# Mutating an antibody Fv against a bacterial ArsR-type protein

A loop lysine of the target, touched by heavy-chain side chains from every CDR of the starting antibody Fv, is the most distinctive residue of this site. The target is a bacterial HTH arsR-type domain-containing protein, possibly one domain of it. Every structure and every effect on binding described here is predicted by computation, not measured.

Target sequence: MGNVCQVAIVHKEKVASVKNNLKDKDLSTLLILGKCFSDSSRIKIFYTLETYKEMCVCDLAAILNASIATTSHHLRFLKKNEIAKSRQDGKVVYYSLANEEILSAVQDFLKLSENISMKI

Starting design: VH: QVQLVQSGAEVKKPGSSVKVSCKASGYTFIKYFIHWVRQAPGQGLEWMGEINPRRGVADYNQRFKGRVTITADESTSTAYMELSSLRSEDTAVYYCARELKRLNSGLAIWGQGTLVTVSS VL: DIVMTQTPLSLSVTPGQPASISCRSSQSLLDSKGKSYLHWYLQKPGQSPQLLIYEASNRASGVPDRFSGSGSGTDFTLKISRVEAEDVGVYYCMQSIGGSATFGQGTKLEIK

Computed backbone of the complex, before any changes:
């Protein structure tokens, strides 16, 4: 009992600084990115779009072994949140990653998971 | 300094193959696609294909399907283009080029070109 | 199979005068974010091509501001406000919207 330190907060200045910095940060974008990466179908979409720059909805559905409707739901979710973009070619809609920053994040995320998986 | 340095000029007989190298330096090789473009004497530019060097996956102009193989070696930061079943019409300068940004933003970095002459 | 058509195929210009080159695609080059995947290159005699304009209207690094690009979708224009002697060469447009790229035929610019 007498030799146990019972300090609740050791570094009040550091704690206050971090709390102040976080208070004004908009975390909604980070949470959306986390949500985009936390689904197995969307991870397969990211792998595909990092590999082949673009892919049509039908081919993505085949890759996912999922319905067109389910696949389209994922793609619209990514597009709504500016993670993906699309183009029309007649009746066919192609999807790609929205920009360089998103592509970089996808590449780094996939590479990180590969390094962790090597331990298994 | 971002650079693409190509292998030297080659003289080939009809029916043979040629493999042109493109060594990249000054940037992270696997983060950008490498494109191959050729130019016959007195003619315009013709896109041959591209490669994702991180995945080793290439896409080709259908005009060359079955005759062109594009590869990349991460350990040497080198892309390769191999054209088989050479004909006199394949006499051209062959360029490698890197995108300005990722995701189809134009070809900003060009190799010096490799003259391939096909003659009997 | 996007066809890129350049006009004119040849230009002869007095130094200091403007020049304009047109590029038309057989399909829209727009994506859902409004980006046009159309790029312009200059190949000077004996040199590799160099990027002038990317994404229809953005000048590449080191390109003089007398070069400008405009247009969207299917119709694009490269303008040179005052042609200089070093602008001699062949100008190419290129589309990059899909899984493949296509160049226009080229426009040769000469000085009178």
């Amino acid at each position: 009992m007498g030799n146990v330190c019972q300090v609740a907060i050791v570094h009040k200045e550091k704690v206050a600084s971090v709390k102040n910095n976080l208070k004004d940060k908009d975390l909604s974008t980070l949470l959306i990115l986390g949500k985009c990466f936390s689904d197995s179908s969307r991870i397969k979409i990211f792998y595909t779009l990092e590999t082949y720059k673009e892919m049509c909805v039908c081919d993505l559905a085949a890759i996912l072994n999922a319905s067109i409707a389910t696949t389209s739901h994922h793609l619209r979710f990514l597009k709504k949140n500016e993670i993906a973009k699309s183009r029309q070619d007649g009746k066919v809609v192609y999807y790609s990653l929205a920009n360089e920053e998103i592509l970089s994040a996808v590449q780094d995320f996939l590479k990180l998971s590969e390094n962790i998986s090597m331990k298994i | 300094q971002v650079q693409l340095v190509q292998s030297g000029a080659e003289v080939k007989k009809p029916g043979s193959s040629v493999k042109v190298s493109c060594k990249a330096s000054g940037y992270t090789f696997i983060k950008y696609f490498i494109h191959w473009v050729r130019q016959a004497p007195g003619q315009g530019l013709e896109w041959m294909g591209e490669i994702n060097p991180r995945r080793g996956v290439a896409d080709y102009n259908q005009r060359f399907k079955g005759r062109v193989t594009i590869t990349a070696d991460e350990s040497t930061s080198t892309a390769y283009m191999e054209l088989s079943s050479l004909r006199s019409e394949d006499t051209a300068v062959y360029y490698c080029a890197r995108e300005l940004k990722r995701l189809n933003s134009g070809l900003a970095i060009w190799g010096q070109g490799t003259l391939v002459t096909v003659s009997s | 199979d996007i066809v890129m058509t350049q006009t004119p195929l040849s230009l002869s210009v007095t130094p200091g005068q403007p020049a304009s080159i047109s590029c038309r695609s057989s399909q829209s080059l727009l994506d859902s974010k409004g980006k046009s995947y159309l790029h312009w290159y200059l190949q000077k005699p004996g040199q590799s091509p160099q990027l002038l304009i990317y994404e229809a209207s953005n000048r590449a690094s080191g390109v003089p501001d007398r070069f400008s690009g405009s247009g969207s979708g299917t119709d694009f224009t490269l303008k040179i406000s005052r042609v200089e002697a070093e602008d001699v060469g062949v100008y190419y447009c290129m589309q990059s919207i899909g899984g493949s790229a296509t160049f226009g035929q080229g426009t040769k610019l000469e000085i009178k």

Numbering runs sequentially along each chain and follows no antibody scheme. Binder residues are labelled heavy or light.

The lysine is target Lys53. At the start it forms salt bridges with heavy Glu50 and Glu99, lies against heavy Phe33 and hydrogen-bonds to heavy Asn104. Heavy Arg54 and Arg55 pair with target Glu50 and Glu114, while the light chain meets the target strand from Lys85 to Arg87. Each round mutates the best design so far, called the incumbent, and is compared with it.

## Round 1: heavy Ala108Ser

Heavy Ala108Ser leaves predicted binding essentially unchanged. Neither alanine nor serine makes a lasting contact from this CDR-H3 position, so the added hydroxyl has no partner on the target. The starting design remains the incumbent.

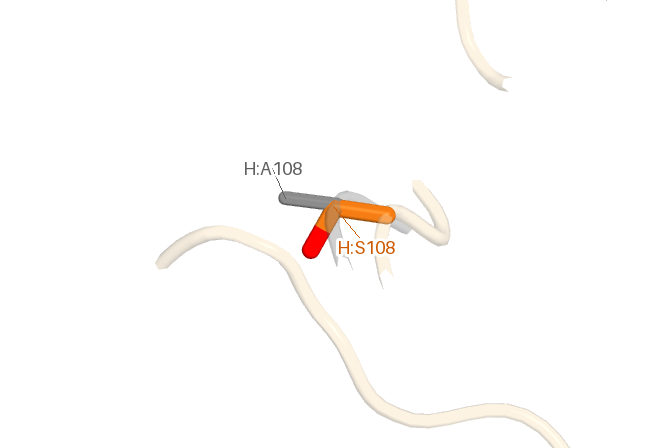
Heavy Ala108Ser has no target residue near enough to draw; close-ups show the old side chain in gray, the new one in orange and any target residues in blue. Only one of the repeated predictions is pictured each time, with dashes for its possible hydrogen bonds; the text counts only contacts that most of the models share.

## Round 2: light Ser32Asp

With light Ser32Asp, the design is about level by the score. This CDR-L1 serine rests on target Ser86 and hydrogen-bonds to its backbone, partly through its own backbone. Aspartate keeps those contacts and adds a hydrogen bond to target Ser86 and a salt bridge to target Lys79. The cost of stripping water from a carboxylate may cancel these gains. Serine stays.

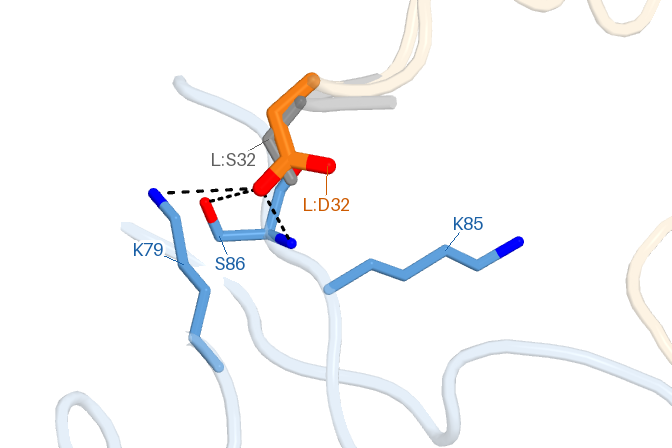
Light Ser32Asp is shown with target Lys79, Lys85 and Ser86.

## Round 3: heavy Phe33Trp and heavy Glu50Gln

Together, heavy Phe33Trp and heavy Glu50Gln improve predicted binding. In CDR-H1, phenylalanine lies against target Lys53 alone, whereas the larger tryptophan also reaches target Tyr52. In CDR-H2, glutamine stays against target Lys53 but replaces the salt bridge with a hydrogen bond. Elsewhere, packing is lost between heavy Lys101 and target Glu100, and between heavy Arg102 and target Ser104.

The broader ring may cover the loop better, and heavy Glu99 may be enough to balance the lysine's charge, but neither mutation is tested alone. Both pass into the new incumbent.

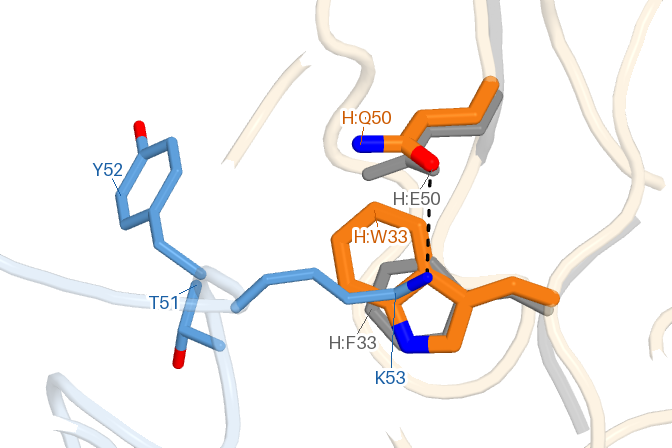
Heavy Phe33Trp and Glu50Gln appear beside target Thr51, Tyr52 and Lys53.

## Round 4: heavy Asp59Thr

Predicted binding is about the same after heavy Asp59Thr. The CDR-H2 aspartate only grazes target Tyr52, and threonine makes no stable contact, although heavy Trp33 now also leans on target Thr51. Such a marginal contact seems cheap to lose. The mutation is not kept.

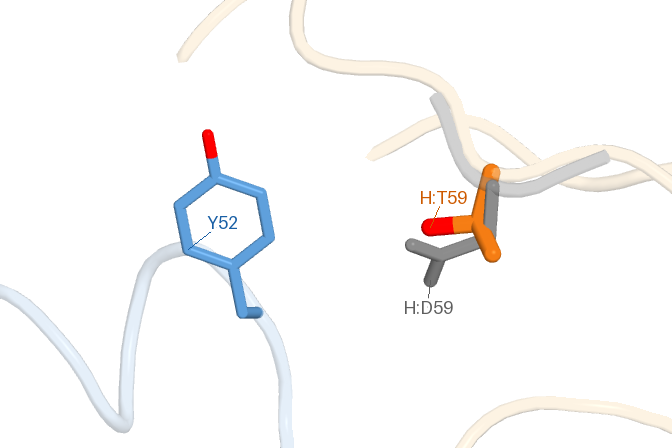
Heavy Asp59Thr is drawn with target Tyr52.

## Round 5: light Gly98Leu

Light Gly98Leu is inferior to the incumbent by the score. The CDR-L3 glycine skims target Lys53, Glu54 and Arg87, and leucine presses against the first two. Heavy Lys101 and Arg102 also gain contacts with target Glu100.

These extra contacts do not pay off. A hydrophobic side chain may shield the charged residues from water without offering them a partner, or the loop may need the backbone freedom of glycine, which is retained.

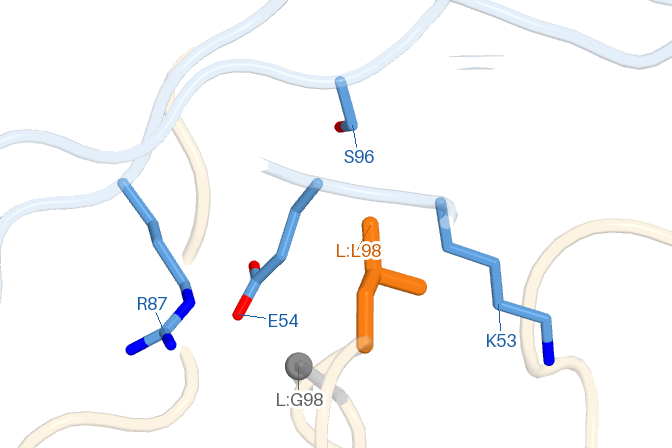
Light Gly98Leu is shown among target Lys53, Glu54, Arg87 and Ser96.

## Round 6: heavy His35Asn

Heavy His35Asn makes no clear difference to predicted binding. The CDR-H1 histidine just reaches target Lys53, and the smaller asparagine has no steady hold on the target. The hydrogen bond from heavy Gln50 to that lysine also disappears, which suggests that it contributes little. The incumbent stands.

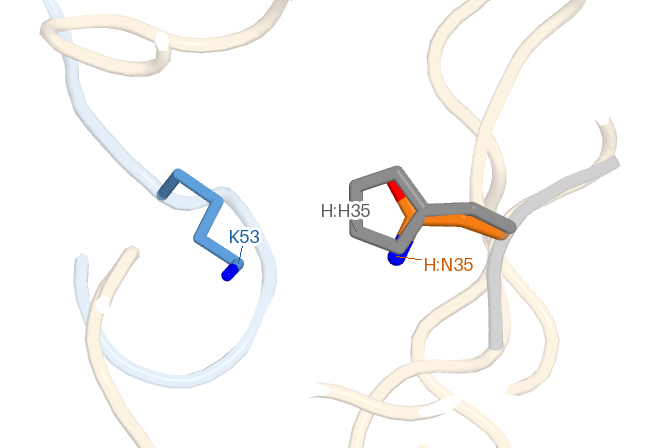
Heavy His35Asn appears with target Lys53.

## Round 7: light Asp31Ser

Light Asp31Ser reduces predicted binding. The CDR-L1 aspartate forms a salt bridge with target Lys85. Serine merely rests against that lysine, as light Tyr37 now does too. The likely cause is the loss of a charge pair with too little gained in return. Aspartate stays.

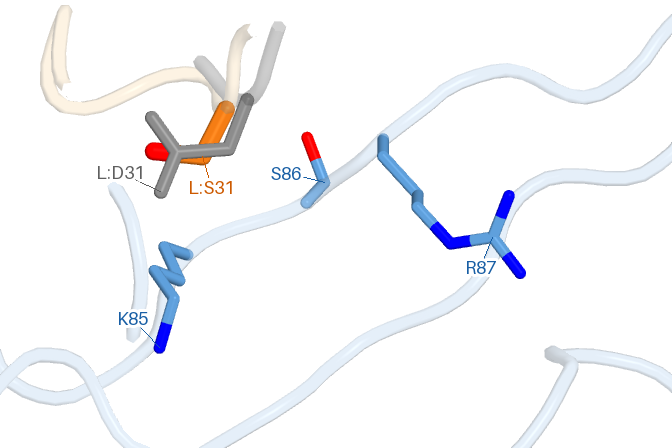
Light Asp31Ser is drawn with target Lys85, Ser86 and Arg87.

## Round 8: heavy Glu99Gln and light Ser32Gln

The pairing of heavy Glu99Gln with light Ser32Gln is far inferior by the score. In the incumbent, heavy Glu99 in CDR-H3 supplies the remaining salt bridge to target Lys53, and light Ser32 bonds to the backbone of target Ser86. The mutant cannot be placed reliably on the target, so its contacts are unknown.

Neutralizing the lysine's partner could be responsible, as could crowding the strand with a longer side chain. The effects cannot be separated, and both mutations are dropped.

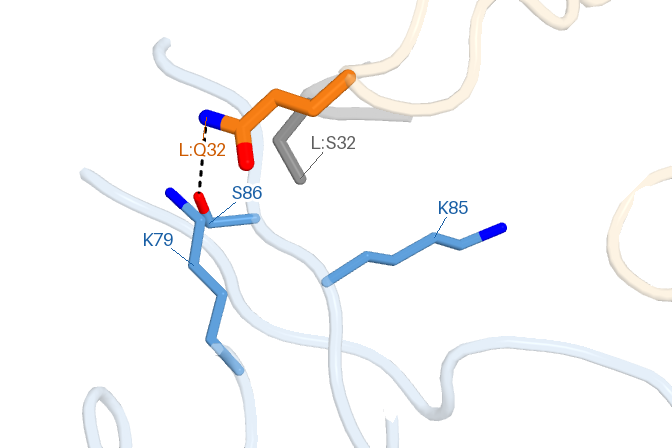
Light Ser32Gln is shown with target Lys79, Lys85 and Ser86.

## Round 9: heavy Trp33Tyr and light Tyr37Arg

When heavy Trp33Tyr and light Tyr37Arg are combined, predicted binding is greatly reduced. Beforehand, the tryptophan covers target Tyr52 and Lys53, and the CDR-L1 tyrosine hydrogen-bonds to target Lys85. Afterwards, the modelled complex is too uncertain to read. Arginine might repel target Lys85, and a smaller ring might cover the loop less well, but neither idea is tested separately. The incumbent is retained.

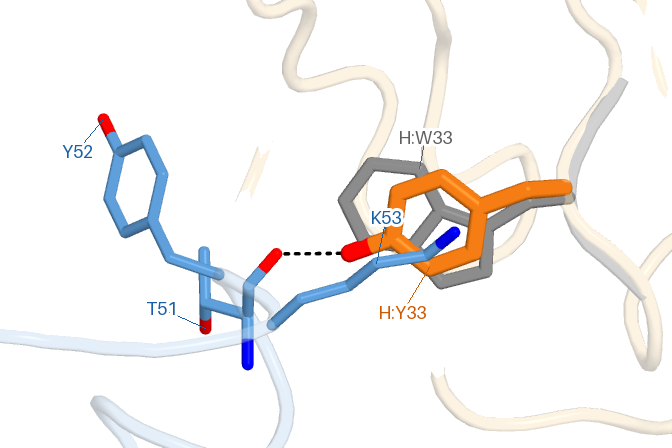
Heavy Trp33Tyr appears with target Thr51, Tyr52 and Lys53.

## Round 10: light Gly99Ser

Light Gly99Ser is superior by the score. Glycine at this CDR-L3 position brushes target Glu54, and serine lightly touches both target Lys53 and Glu54. Heavy Lys101 regains its packing against target Glu100, while heavy Gln50 loses its hydrogen bond to target Lys53.

These small shifts do not clearly explain the gain. Serine may steady the loop while remaining small and polar enough for its charged surroundings. It joins the incumbent.

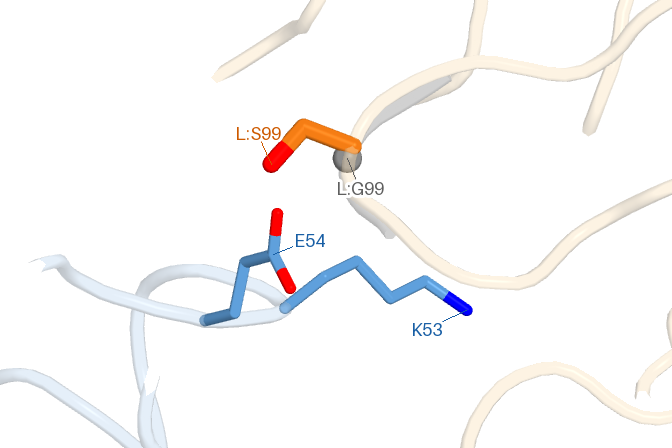
Light Gly99Ser is drawn beside target Lys53 and Glu54.

## Round 11: heavy Trp33Arg and light Ser32Asp

Heavy Trp33Arg plus light Ser32Asp sharply reduces predicted binding. Arginine still lies against target Lys53 and bonds to the backbone of target Thr51, but the packing on target Tyr52 is gone. Heavy Glu99 loses its salt bridge to target Lys53, which gains a hydrogen bond to the backbone of light Gly98.

The aspartate makes much the same contacts as in round 2, where it has no clear effect on an earlier incumbent. That points to the arginine, which probably disturbs the lysine's pocket with a second positive charge. Neither mutation is kept.

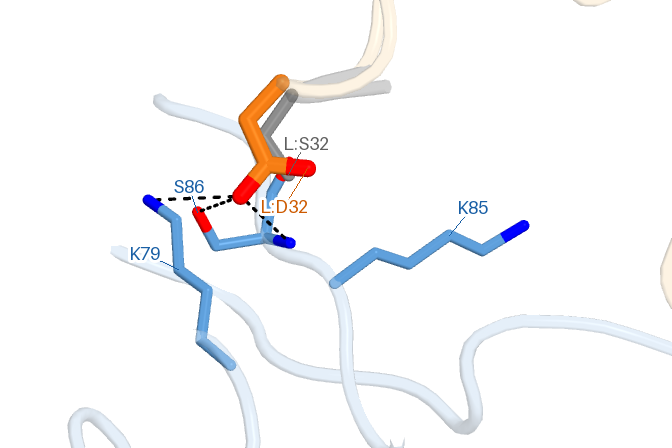
Light Ser32Asp appears with target Lys79, Lys85 and Ser86.

## Round 12: heavy Leu103Phe and light Asp31Pro

A design carrying heavy Leu103Phe and light Asp31Pro roughly ties with the incumbent by the score. The CDR-H3 leucine touches target Asn99 and Leu103, and phenylalanine extends this to target Lys85, Leu97, Ala98 and Glu100. Proline stays against target Lys85 but gives up the salt bridge. Light Tyr37 takes over from light Lys33 in packing against that lysine, and hydrogen bonds form from light Gln27 to target Asp89 and from heavy Gln50 to target Lys53.

Given round 7, wider packing may be offsetting a lost charge pair, although neither mutation is isolated. Both are set aside.

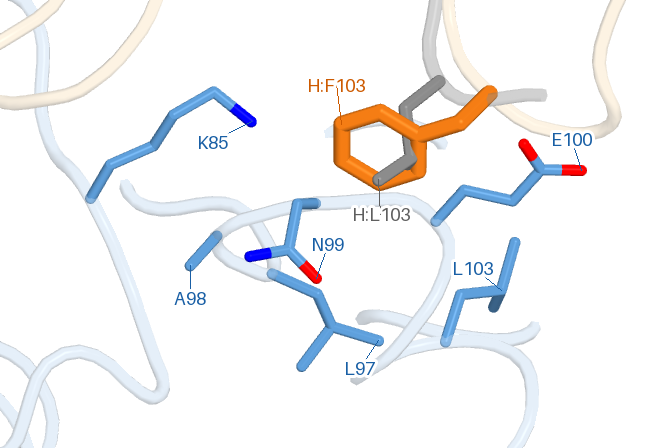
Heavy Leu103Phe is shown with target Lys85, Leu97, Ala98, Asn99, Glu100 and Leu103.

## Round 13: heavy Gln50Arg

Heavy Gln50Arg is far inferior by the score. Like glutamine, arginine lies against target Lys53, but it brings a positive charge close to the lysine's own. Light Lys35 also ends up near target Lys85, another like-charge pair. Repulsion, perhaps with crowding, plausibly outweighs a new hydrogen bond from the backbone of light Ser99 to target Glu54. Glutamine stays.

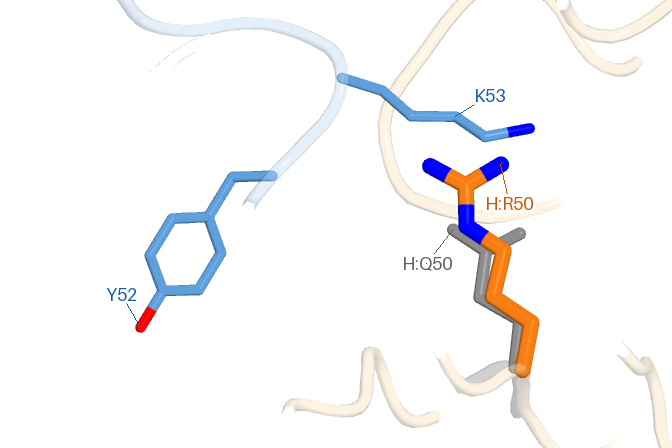
Heavy Gln50Arg is drawn with target Tyr52 and Lys53.

## Round 14: light Ser36Asn

After light Ser36Asn, predicted binding is effectively unchanged. Neither residue engages the target consistently from this CDR-L1 position. Light Lys35 again approaches target Lys85, here without evident cost, which suggests that the arginine itself is the main problem in round 13. The incumbent stands.

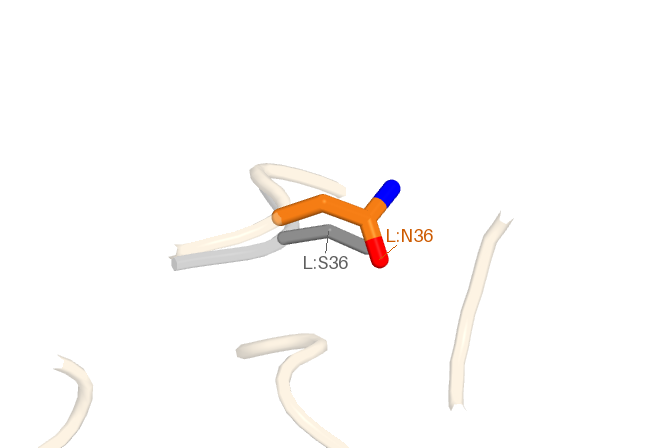
Light Ser36Asn is shown with no target residue close enough to draw.

## Round 15: heavy Asp59Leu

Heavy Asp59Leu comes out about even by the score. Aspartate only skirts target Tyr52 and Lys53, whereas leucine settles against the tyrosine, and heavy Gln50 recovers its hydrogen bond to the lysine. With threonine also making little difference, this position appears tolerant of quite different chemistry. Aspartate is retained.

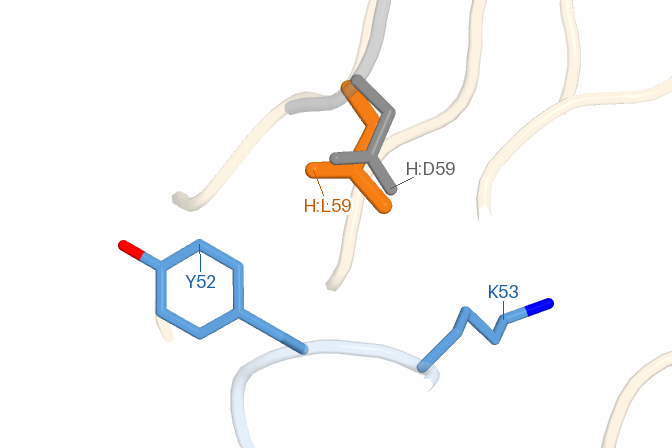
Heavy Asp59Leu appears beside target Tyr52 and Lys53.

## Round 16: heavy Lys31Asn

With heavy Lys31Asn, predicted binding is improved. This CDR-H1 lysine pairs with target Asp108 in the starting design but has no persistent contact in the incumbent, and asparagine has none either. The visible gain is a hydrogen bond from heavy Arg54 to target Gln107.

The effect is therefore probably indirect, perhaps because removing a nearby positive charge lets that arginine settle differently. Asparagine is carried forward.

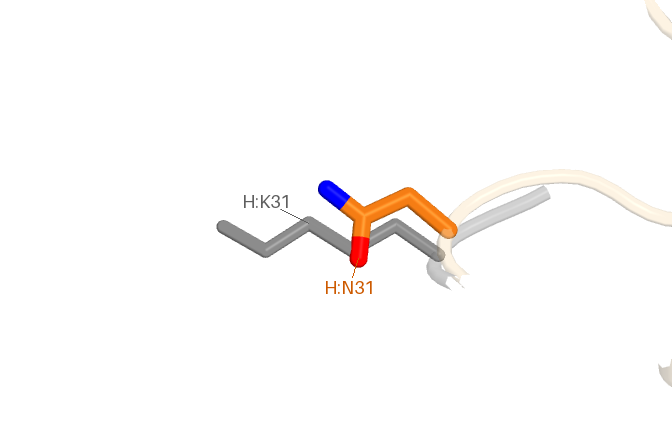
Heavy Lys31Asn is shown without target residues, as none is near enough.

## Round 17: light Ser36Asn

Light Ser36Asn, repeated on the new incumbent, again leaves predicted binding about unchanged. As before, neither side chain keeps contact with the target, and serine stays.

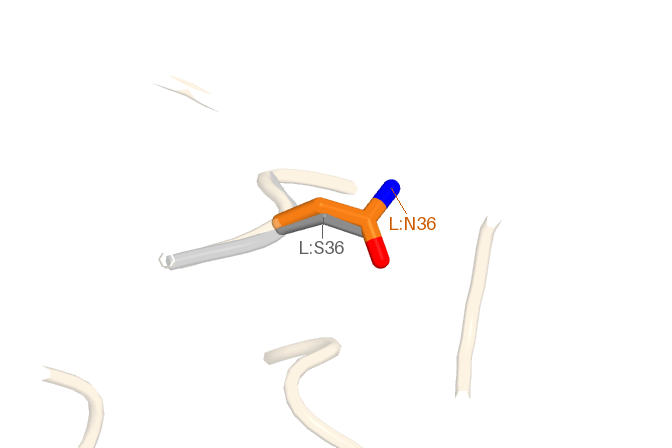
Light Ser36Asn appears alone, with no target residue in drawing range.

## The resulting design

The best design is the incumbent from round 16, which carries heavy Lys31Asn, Phe33Trp and Glu50Gln together with light Gly99Ser. It is far superior to the starting design by the score, and its interface is predicted with confidence.

Final design: VH: QVQLVQSGAEVKKPGSSVKVSCKASGYTFINYWIHWVRQAPGQGLEWMGQINPRRGVADYNQRFKGRVTITADESTSTAYMELSSLRSEDTAVYYCARELKRLNSGLAIWGQGTLVTVSS VL: DIVMTQTPLSLSVTPGQPASISCRSSQSLLDSKGKSYLHWYLQKPGQSPQLLIYEASNRASGVPDRFSGSGSGTDFTLKISRVEAEDVGVYYCMQSIGSSATFGQGTKLEIK

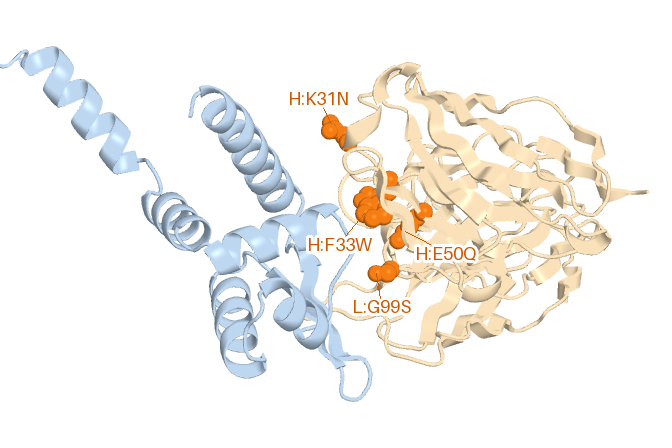
The whole final complex shows the target in pale blue and the binder in pale orange, with side chains that differ from the start as orange spheres.

## What this target wants from a binder

Around target Tyr52 and Lys53, the predictions favor a broad aromatic ring and an acidic partner for the lysine. Heavy Trp33 and Glu99 provide these, alongside a neutral, polar Gln50, though the evidence for the ring and the acid comes from paired mutations. Along the target strand, they favor an acid at light 31 for target Lys85. The best design also keeps light Tyr37 bonded to that lysine, a short polar residue at light 32 pairing with the backbone of target Ser86, and light Ile97 against target Arg87.

Positive charge sits opposite the target's acids in the model: heavy Arg54 and Arg55 at target Glu50, heavy Lys101 and Arg102 at target Glu100, and light Lys33 at target Glu82. Heavy Asn52 and Val57 meet the target around Thr51. No round tests these positions. A hydrophobic residue at heavy 103 covers target Asn99 and Leu103, and at the margins the predictions prefer serine at light 99 and asparagine at heavy 31.

The predictions argue against arginine beside target Lys53, at heavy 50 and probably heavy 33, against a bulky hydrophobic residue at light 98, and against giving up the salt bridge to target Lys85 without compensation. Adding contacts, as at light 32 or heavy 59, is not by itself enough to improve predicted binding.